Side-chain substitutions in a minibinder against an EthD domain-containing protein

The target is an EthD domain-containing protein from Agaricomycetes.

Target sequence: MTIRTVALLKRRPDITHEQFIERWGQNHAKIFTSLDVTKRNIIRYSQLHVNLQHSKTLNQAGLQVASFDGMVEMEVENLDDFLAIFTDEEFLKIGSPDEDNFLDKTSVQVIVGEAFVKFDRARDV

Starting binder sequence: SIPQKDLRKIVKVLKRIIREDSVLSAKFAVALLKLLYEELGGIDPKLKRLIELMKRFVEQGDRDVVEEVDEVAN

Modelled complex:
């Protein structure tokens, strides 16, 4: 059974949400997926880009909408493989410094677990 | 106990994390050190010391711990 990790991300306070999405979604994703440790340790890497207008609609309806700019999901074989990514020398050299362009590193929250698909509607492709 | 060669590699990475002032990477490093410590029987005093030093950096921002971290590899 693989492990699924979720990280909830907030932008630096001095940039806009749109700047965060561009820097994280385009620039950082290219850097991060280029690392040898990423290719070796991550089975699946995906990003959820928070939609501000939809978030506002739900919040105005009274739902408690978490205040984040993005969510990153990773699938890994085990917890060691996940933790090793963020202490890897290549990540520390070019991955971690790139985070400073968009990420409030003090605000990161992590969820770790195992995912069980209970229903999946097939789609025509 | 952890071989000296492996300990020096760990200390090199930890010093870089502290010098880069990366509290986030330090938190991941603390978690990994704790897993390794437990896998080795929960008794290695050098790993325990490194965990304590890195937690101090994480909690207090004390970058001067880099000297104490370096000393663990001696």
């Amino acid at each position: 059974m693989t492990i699924r990790t979720v990280a909830l991300l907030k932008r630096r306070p001095d940039i806009t949400h749109e700047q965060f999405i561009e820097r994280w979604g385009q620039n950082h994703a290219k850097i991060f997926t280029s690392l040898d440790v990423t290719k070796r340790n991550i089975i699946r890497y995906s990003q959820l880009h928070v939609n501000l207008q939809h978030s506002k609609t739900l919040n105005q309806a009274g739902l408690q909408v978490a205040s984040f700019d993005g969510m990153v999901e990773m699938e890994v074989e085990n917890l060691d493989d996940f933790l090793a990514i963020f202490t890897d020398e290549e990540f520390l050299k070019i991955g971690s410094p790139d985070e400073d362009n968009f990420l409030d590193k003090t605000s990161v929250q992590v969820i770790v677990g195992e995912a069980f698909v209970k229903f999946d509607r097939a789609r025509d492709v | 106990s952890i071989p000296q060669k492996d300990l020096r590699k760990i200390v090199k990475v930890l010093k870089r994390i502290i010098r880069e002032d990366s509290v986030l990477s330090a938190k991941f490093a603390v978690a990994l050190l704790k897993l390794l410590y437990e896998e080795l029987g929960g008794i290695d005093p050098k790993l325990k010391r490194l965990i304590e030093l890195m937690k101090r950096f994480v909690e207090q921002g004390d970058r001067d711990v880099v000297e104490e971290v370096d000393e663990v590899a001696n």

All structures and binding changes described here are a model's predictions, not measurements.

Trial 1 makes the substitution p.Ala29Glu in the binder's second helix, and it is predicted to impair binding. Ala29 only grazes the target's Thr87, whereas glutamate rests against that residue and forms a hydrogen bond with it. One possible reading is that the bond does not repay the cost of drawing a charged group partly out of water. The starting design remains the reference, the best design so far, against which each new variant is judged.

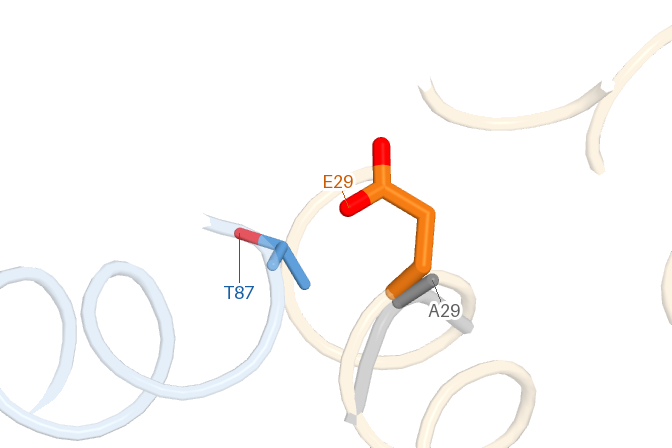
Close-up of p.Ala29Glu with target Thr87, showing the old side chain in gray, the new one in orange and the target in blue. Only one of the repeated predictions is pictured each time, with dashes for its possible hydrogen bonds; only those that persist from model to model count as bonds in the text.

In trial 2, p.Ile17Val in the first helix leaves predicted binding essentially unchanged. Valine is one carbon smaller than isoleucine, but both are branched and hydrophobic, and both lie against the target's Leu92. The extra carbon seems to contribute little, and the reference keeps Ile17.

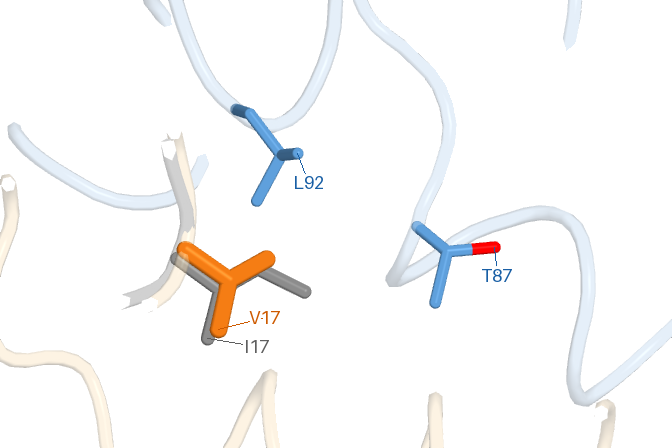
The p.Ile17Val substitution beside target Thr87 and Leu92.

Trial 3 tests p.Arg8Lys, also in the first helix, and the predicted effect is neutral. Neither side chain makes a lasting contact with the target, and the exchange preserves the positive charge, so the interface has little reason to respond. Arg8 stays.

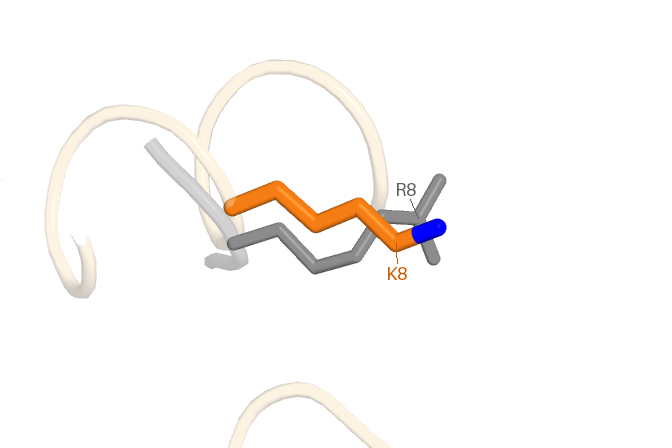
The p.Arg8Lys substitution, with no target residue near enough to draw.

With p.Ile17Asp, trial 4 ranks lower than the reference and is set aside. Isoleucine leans on the target's Leu92, but the model cannot place the aspartate variant with confidence, so its contacts are unknown. Since valine is tolerated here, the likely problem is chemistry more than size: a carboxylate is a poor partner for a leucine side chain.

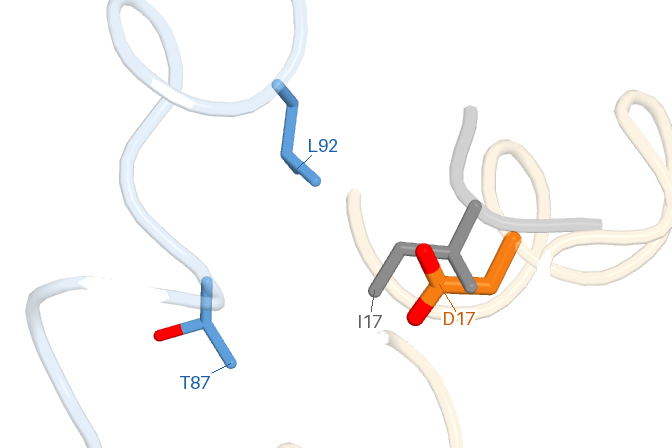
The p.Ile17Asp substitution beside target Thr87 and Leu92.

Trial 5 introduces p.Leu32Tyr in the second helix, which is predicted to improve binding. Leucine touches only Leu83 of the target, while tyrosine reaches both Leu83 and Ala84. Nearby, the binder's Leu35 trades its contact with target Leu83 for one with Asp80. The larger side chain plausibly helps by covering more of this target helix. This variant becomes the reference.

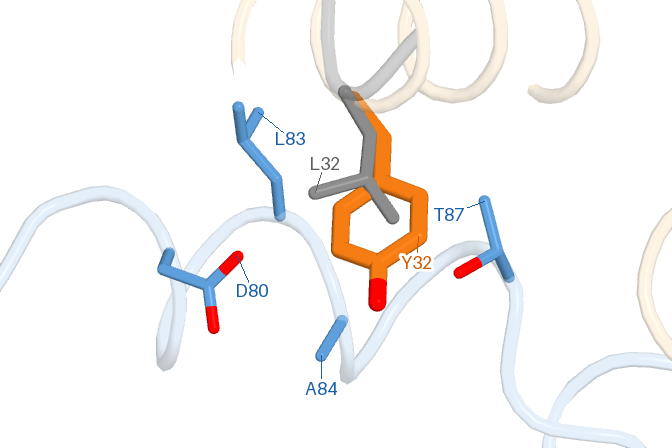
The p.Leu32Tyr substitution among target Asp80, Leu83, Ala84 and Thr87.

In trial 6, p.Phe28Ala has a strongly negative predicted effect. From the second helix, Phe28 nestles against the target's Phe82 and Phe86, forming a cluster of aromatic rings. With only a methyl group in its place, the model finds no reliable arrangement for the complex. This suggests that the ring is a central anchor, and Phe28 is retained.

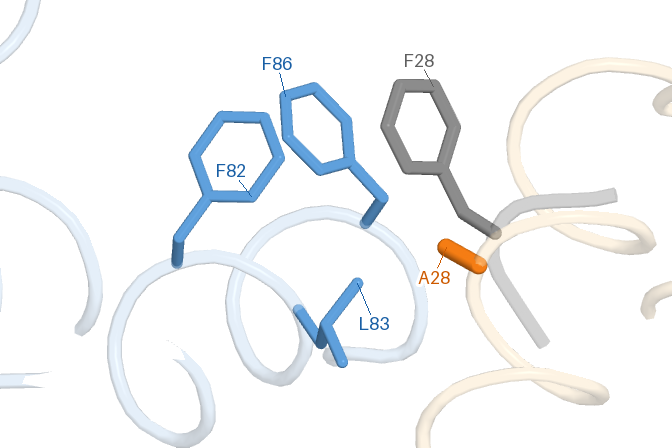
The p.Phe28Ala substitution facing target Phe82, Leu83 and Phe86.

Trial 7 makes p.Ala31Leu, one turn along the same helix, and predicted binding is sharply reduced. Ala31 sits against the target's Leu83, while the leucine variant yields no trustworthy complex to inspect. The helices probably approach too closely here to admit a larger side chain, even a hydrophobic one. The reference keeps its alanine.

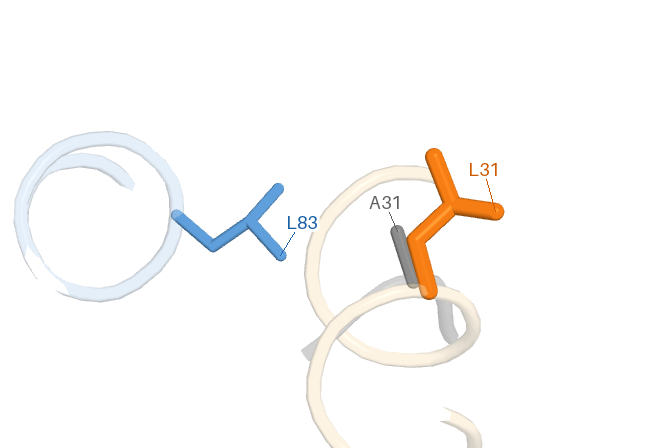
The p.Ala31Leu substitution next to target Leu83.

Trial 8, p.Arg16Ile in the first helix, ranks higher than the reference. Arginine lies against the target's Lys93, bringing two positively charged residues together, whereas isoleucine settles on the target's Leu92. Exchanging a like-charged neighbor for a hydrophobic partner is a reasonable explanation for the gain. Ile16 is carried forward.

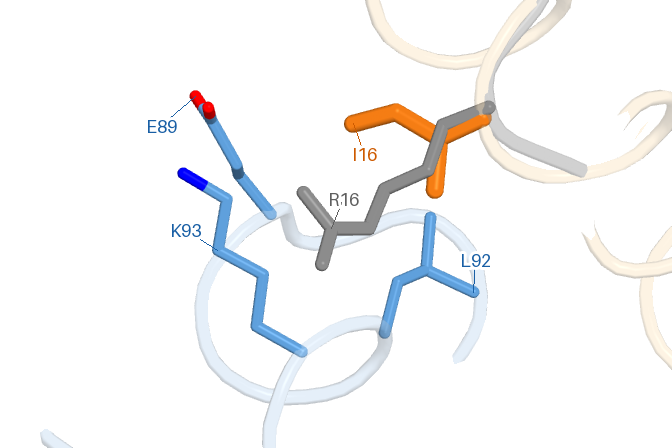
The p.Arg16Ile substitution with target Glu89, Leu92 and Lys93.

For p.Glu20Gln in trial 9, the predicted effect is positive. Glutamate at this first-helix position has no stable partner on the target, but glutamine forms a hydrogen bond to the backbone of target Leu92. The two side chains are similar in size, so the difference likely lies in the amide, which can donate a hydrogen bond where a carboxylate cannot. Gln20 joins the reference.

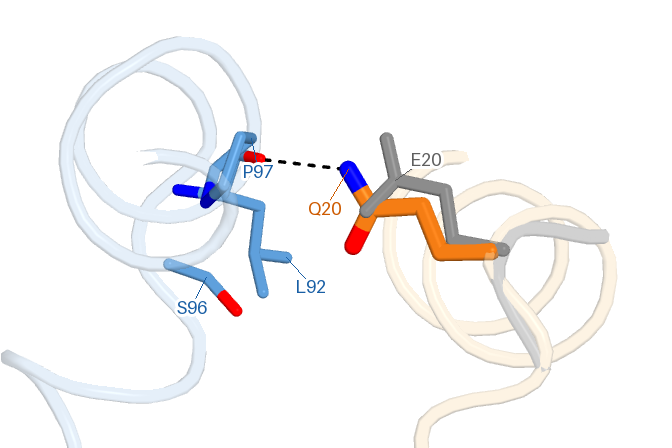
The p.Glu20Gln substitution with target Leu92, Ser96 and Pro97.

Trial 10 places p.Ser25Met in the second helix, and the variant ranks about level with the reference. Serine only brushes the target's Leu92 and Ser96. Methionine presses against both, along with Phe86 and Phe91, and the binder's Val13 gains a contact with target Glu89. The added contacts bring no clear benefit, perhaps because confining a long, flexible side chain has its own cost. The substitution is not kept.

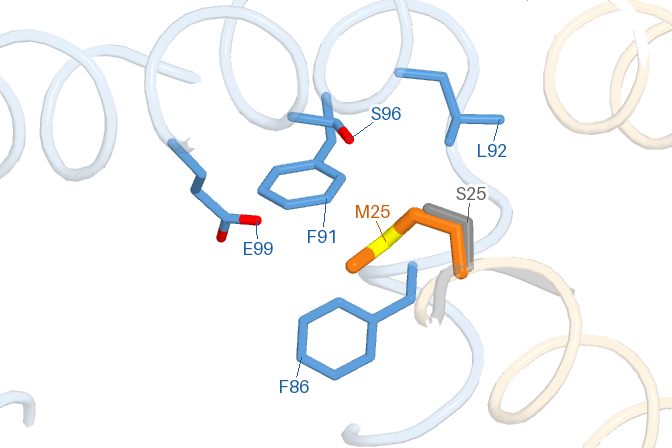
The p.Ser25Met substitution among target Phe86, Phe91, Leu92, Ser96 and Glu99.

In trial 11, p.Val13Gly in the first helix is predicted to improve binding. Valine rests on the target's Thr87 and Leu92, which glycine scarcely reaches. Contacts appear elsewhere, however: binder Ile16 meets target Lys93, and binder Phe28 meets target Val110. Glycine usually destabilizes a helix, but removing bulk here may let the binder seat itself better. The glycine variant is the new reference.

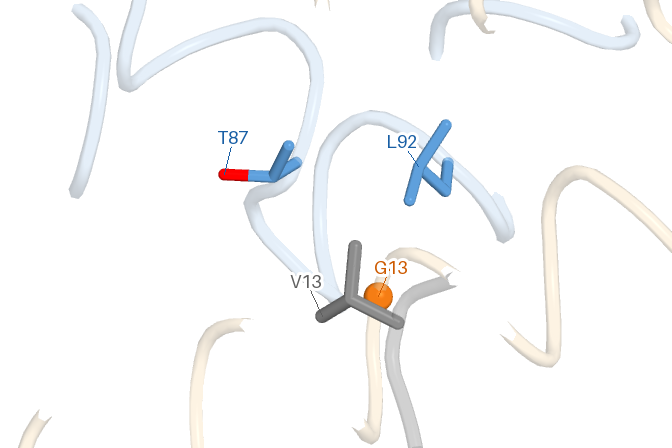
The p.Val13Gly substitution opposite target Thr87 and Leu92.

Trial 12 tests p.Ser25Asn, and predicted binding is improved. Serine makes only glancing contact with the target's Phe86, Leu92 and Ser96, while asparagine lies against Leu92 and forms a hydrogen bond to Ser96. Taken with the neutral result for methionine, this suggests that the site rewards a well-placed polar group more than bulk alone. Asn25 is adopted.

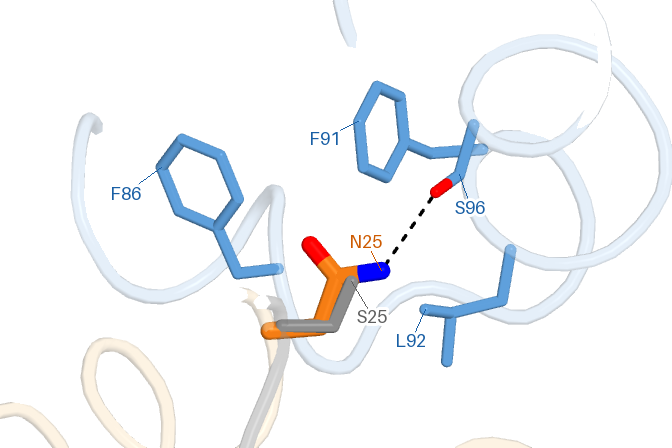
The p.Ser25Asn substitution among target Phe86, Phe91, Leu92 and Ser96.

The substitution in trial 13, p.Tyr32Met, is predicted to impair binding. Methionine holds on to the target's Leu83 but touches Thr87 in place of Ala84. Leucine also misses Ala84 and also ranks below tyrosine, so spanning target Leu83 and Ala84 may be what matters at this position. Tyr32 remains.

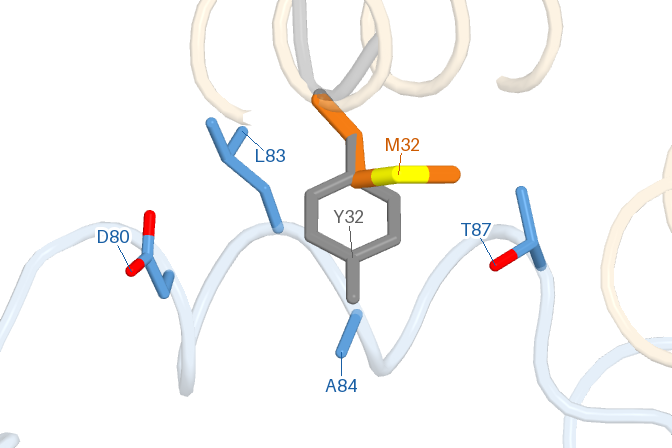
The p.Tyr32Met substitution among target Asp80, Leu83, Ala84 and Thr87.

Trial 14 makes p.Leu36Ile in the second helix, with no appreciable predicted effect. Leucine just skims the target's Asp80, and isoleucine has no consistent contact at all. Losing so marginal a contact appears to cost little, and the reference stays as it is.

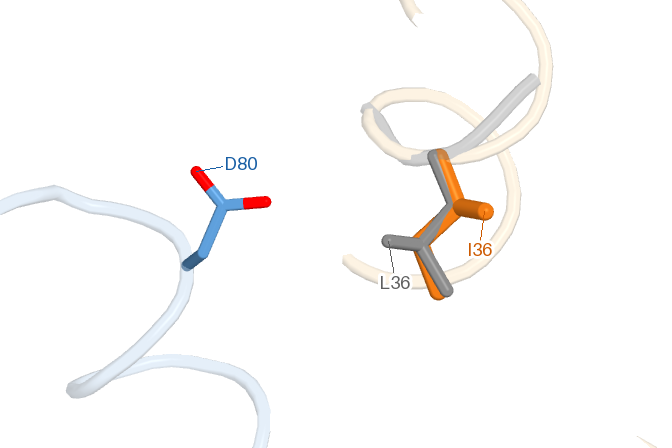
The p.Leu36Ile substitution near target Asp80.

With p.Tyr32Phe, trial 15 ranks far lower than the reference. Only a hydroxyl group is removed, yet the ring shifts from the target's Leu83 and Ala84 to Phe82, Leu83 and Phe86. The binder's Ile10 and Leu33 now meet target Leu83, while its Lys12, Phe28 and Ala31 lose their respective contacts with target Glu89, Phe82 and Leu83. A fully nonpolar ring may be drawn toward the patch that binder Phe28 occupies, pulling the interface out of register. No hydrogen bond from the tyrosine hydroxyl is seen, so its role remains an inference. Tyr32 is kept.

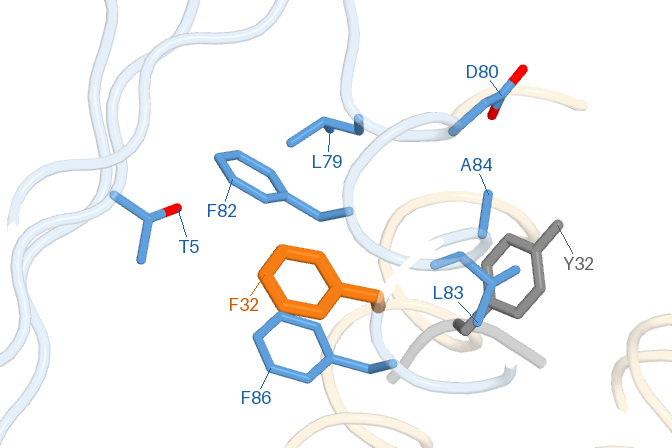
The p.Tyr32Phe substitution with target residues including Phe82, Leu83, Ala84 and Phe86.

In trial 16, p.Leu24Ile in the second helix leaves predicted binding about the same. Leucine contacts the target's Lys105 and the loop residue Val108, whereas isoleucine keeps only Lys105. The Val108 contact seems to carry little weight, and Leu24 stays in the reference.

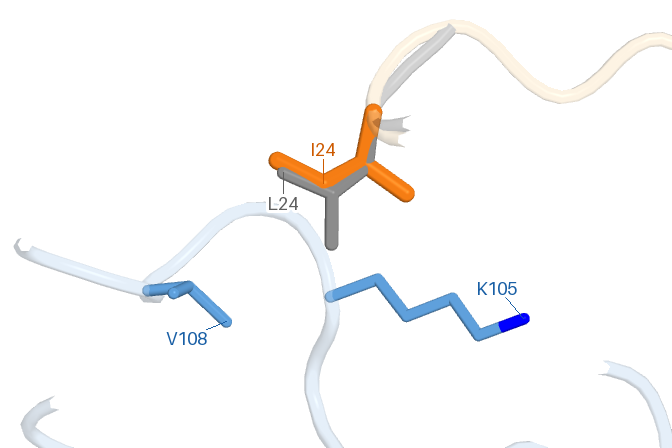
The p.Leu24Ile substitution beside target Lys105 and Val108.

Trial 17 tests p.Lys55Arg in the third helix, and the predicted effect is negligible. Neither residue engages the target in any sustained way, and both are positively charged. As at binder position 8, a conservative exchange away from the interface makes little difference, and it is not carried forward.

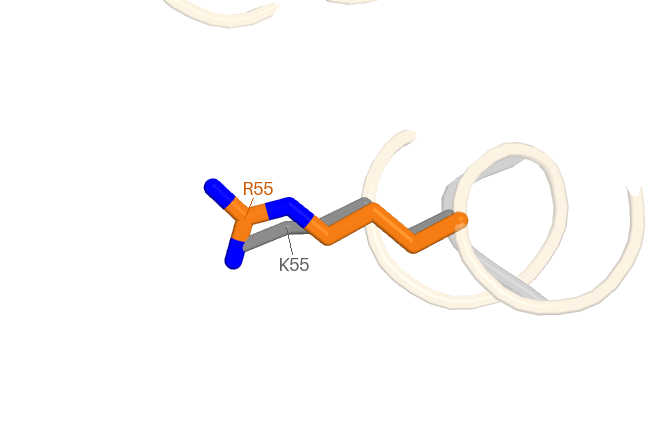
The p.Lys55Arg substitution, with no target residue near enough to draw.

The best design overall is the reference established in trial 12, which carries p.Val13Gly + p.Arg16Ile + p.Glu20Gln + p.Ser25Asn + p.Leu32Tyr. Its predicted binding is greatly improved over the start, and its interface is modelled with confidence.

Best binder sequence: SIPQKDLRKIVKGLKIIIRQDSVLNAKFAVAYLKLLYEELGGIDPKLKRLIELMKRFVEQGDRDVVEEVDEVAN

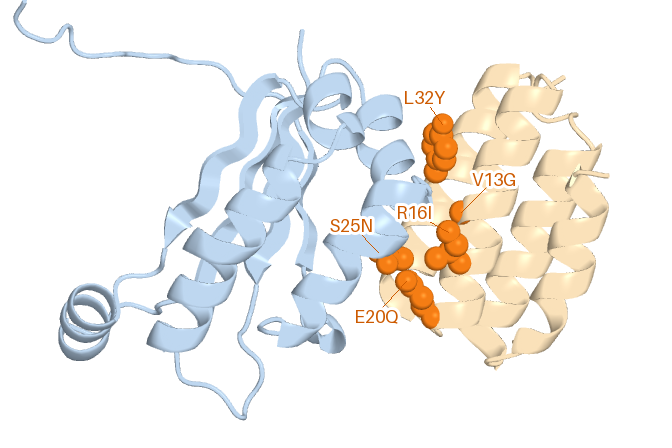
The whole final complex, with the target in pale blue, the binder in pale orange and the side chains that differ from the start as orange spheres.

Against this target, the predictions favor a binder whose second helix presents a closely fitted hydrophobic face. Phenylalanine at position 28 meets target Phe82, Phe86 and Val110, a small alanine at 31 fits against target Leu83, and tyrosine at 32 spans target Leu83 and Ala84. At the flanks, binder Leu35 covers target Leu79 and Asp80, and either leucine or isoleucine at 24 reaches target Lys105.

Around the target's Leu92, the predictions favor branched hydrophobic side chains at binder positions 16 and 17, and glycine over valine at 13. Neutral amides suit positions 20 and 25, where they form hydrogen bonds to the target's Leu92 backbone and to Ser96, respectively. Binder Lys12 adds a salt bridge to target Glu89, and binder Glu39 remains close to the like-charged target Asp80, though no trial tests either pairing.

The changes to avoid, as modelled, are removing the ring at binder position 28, putting a bulky residue such as leucine at 31, introducing an acidic side chain at 17 or 29, and replacing Tyr32, even with the closely related phenylalanine.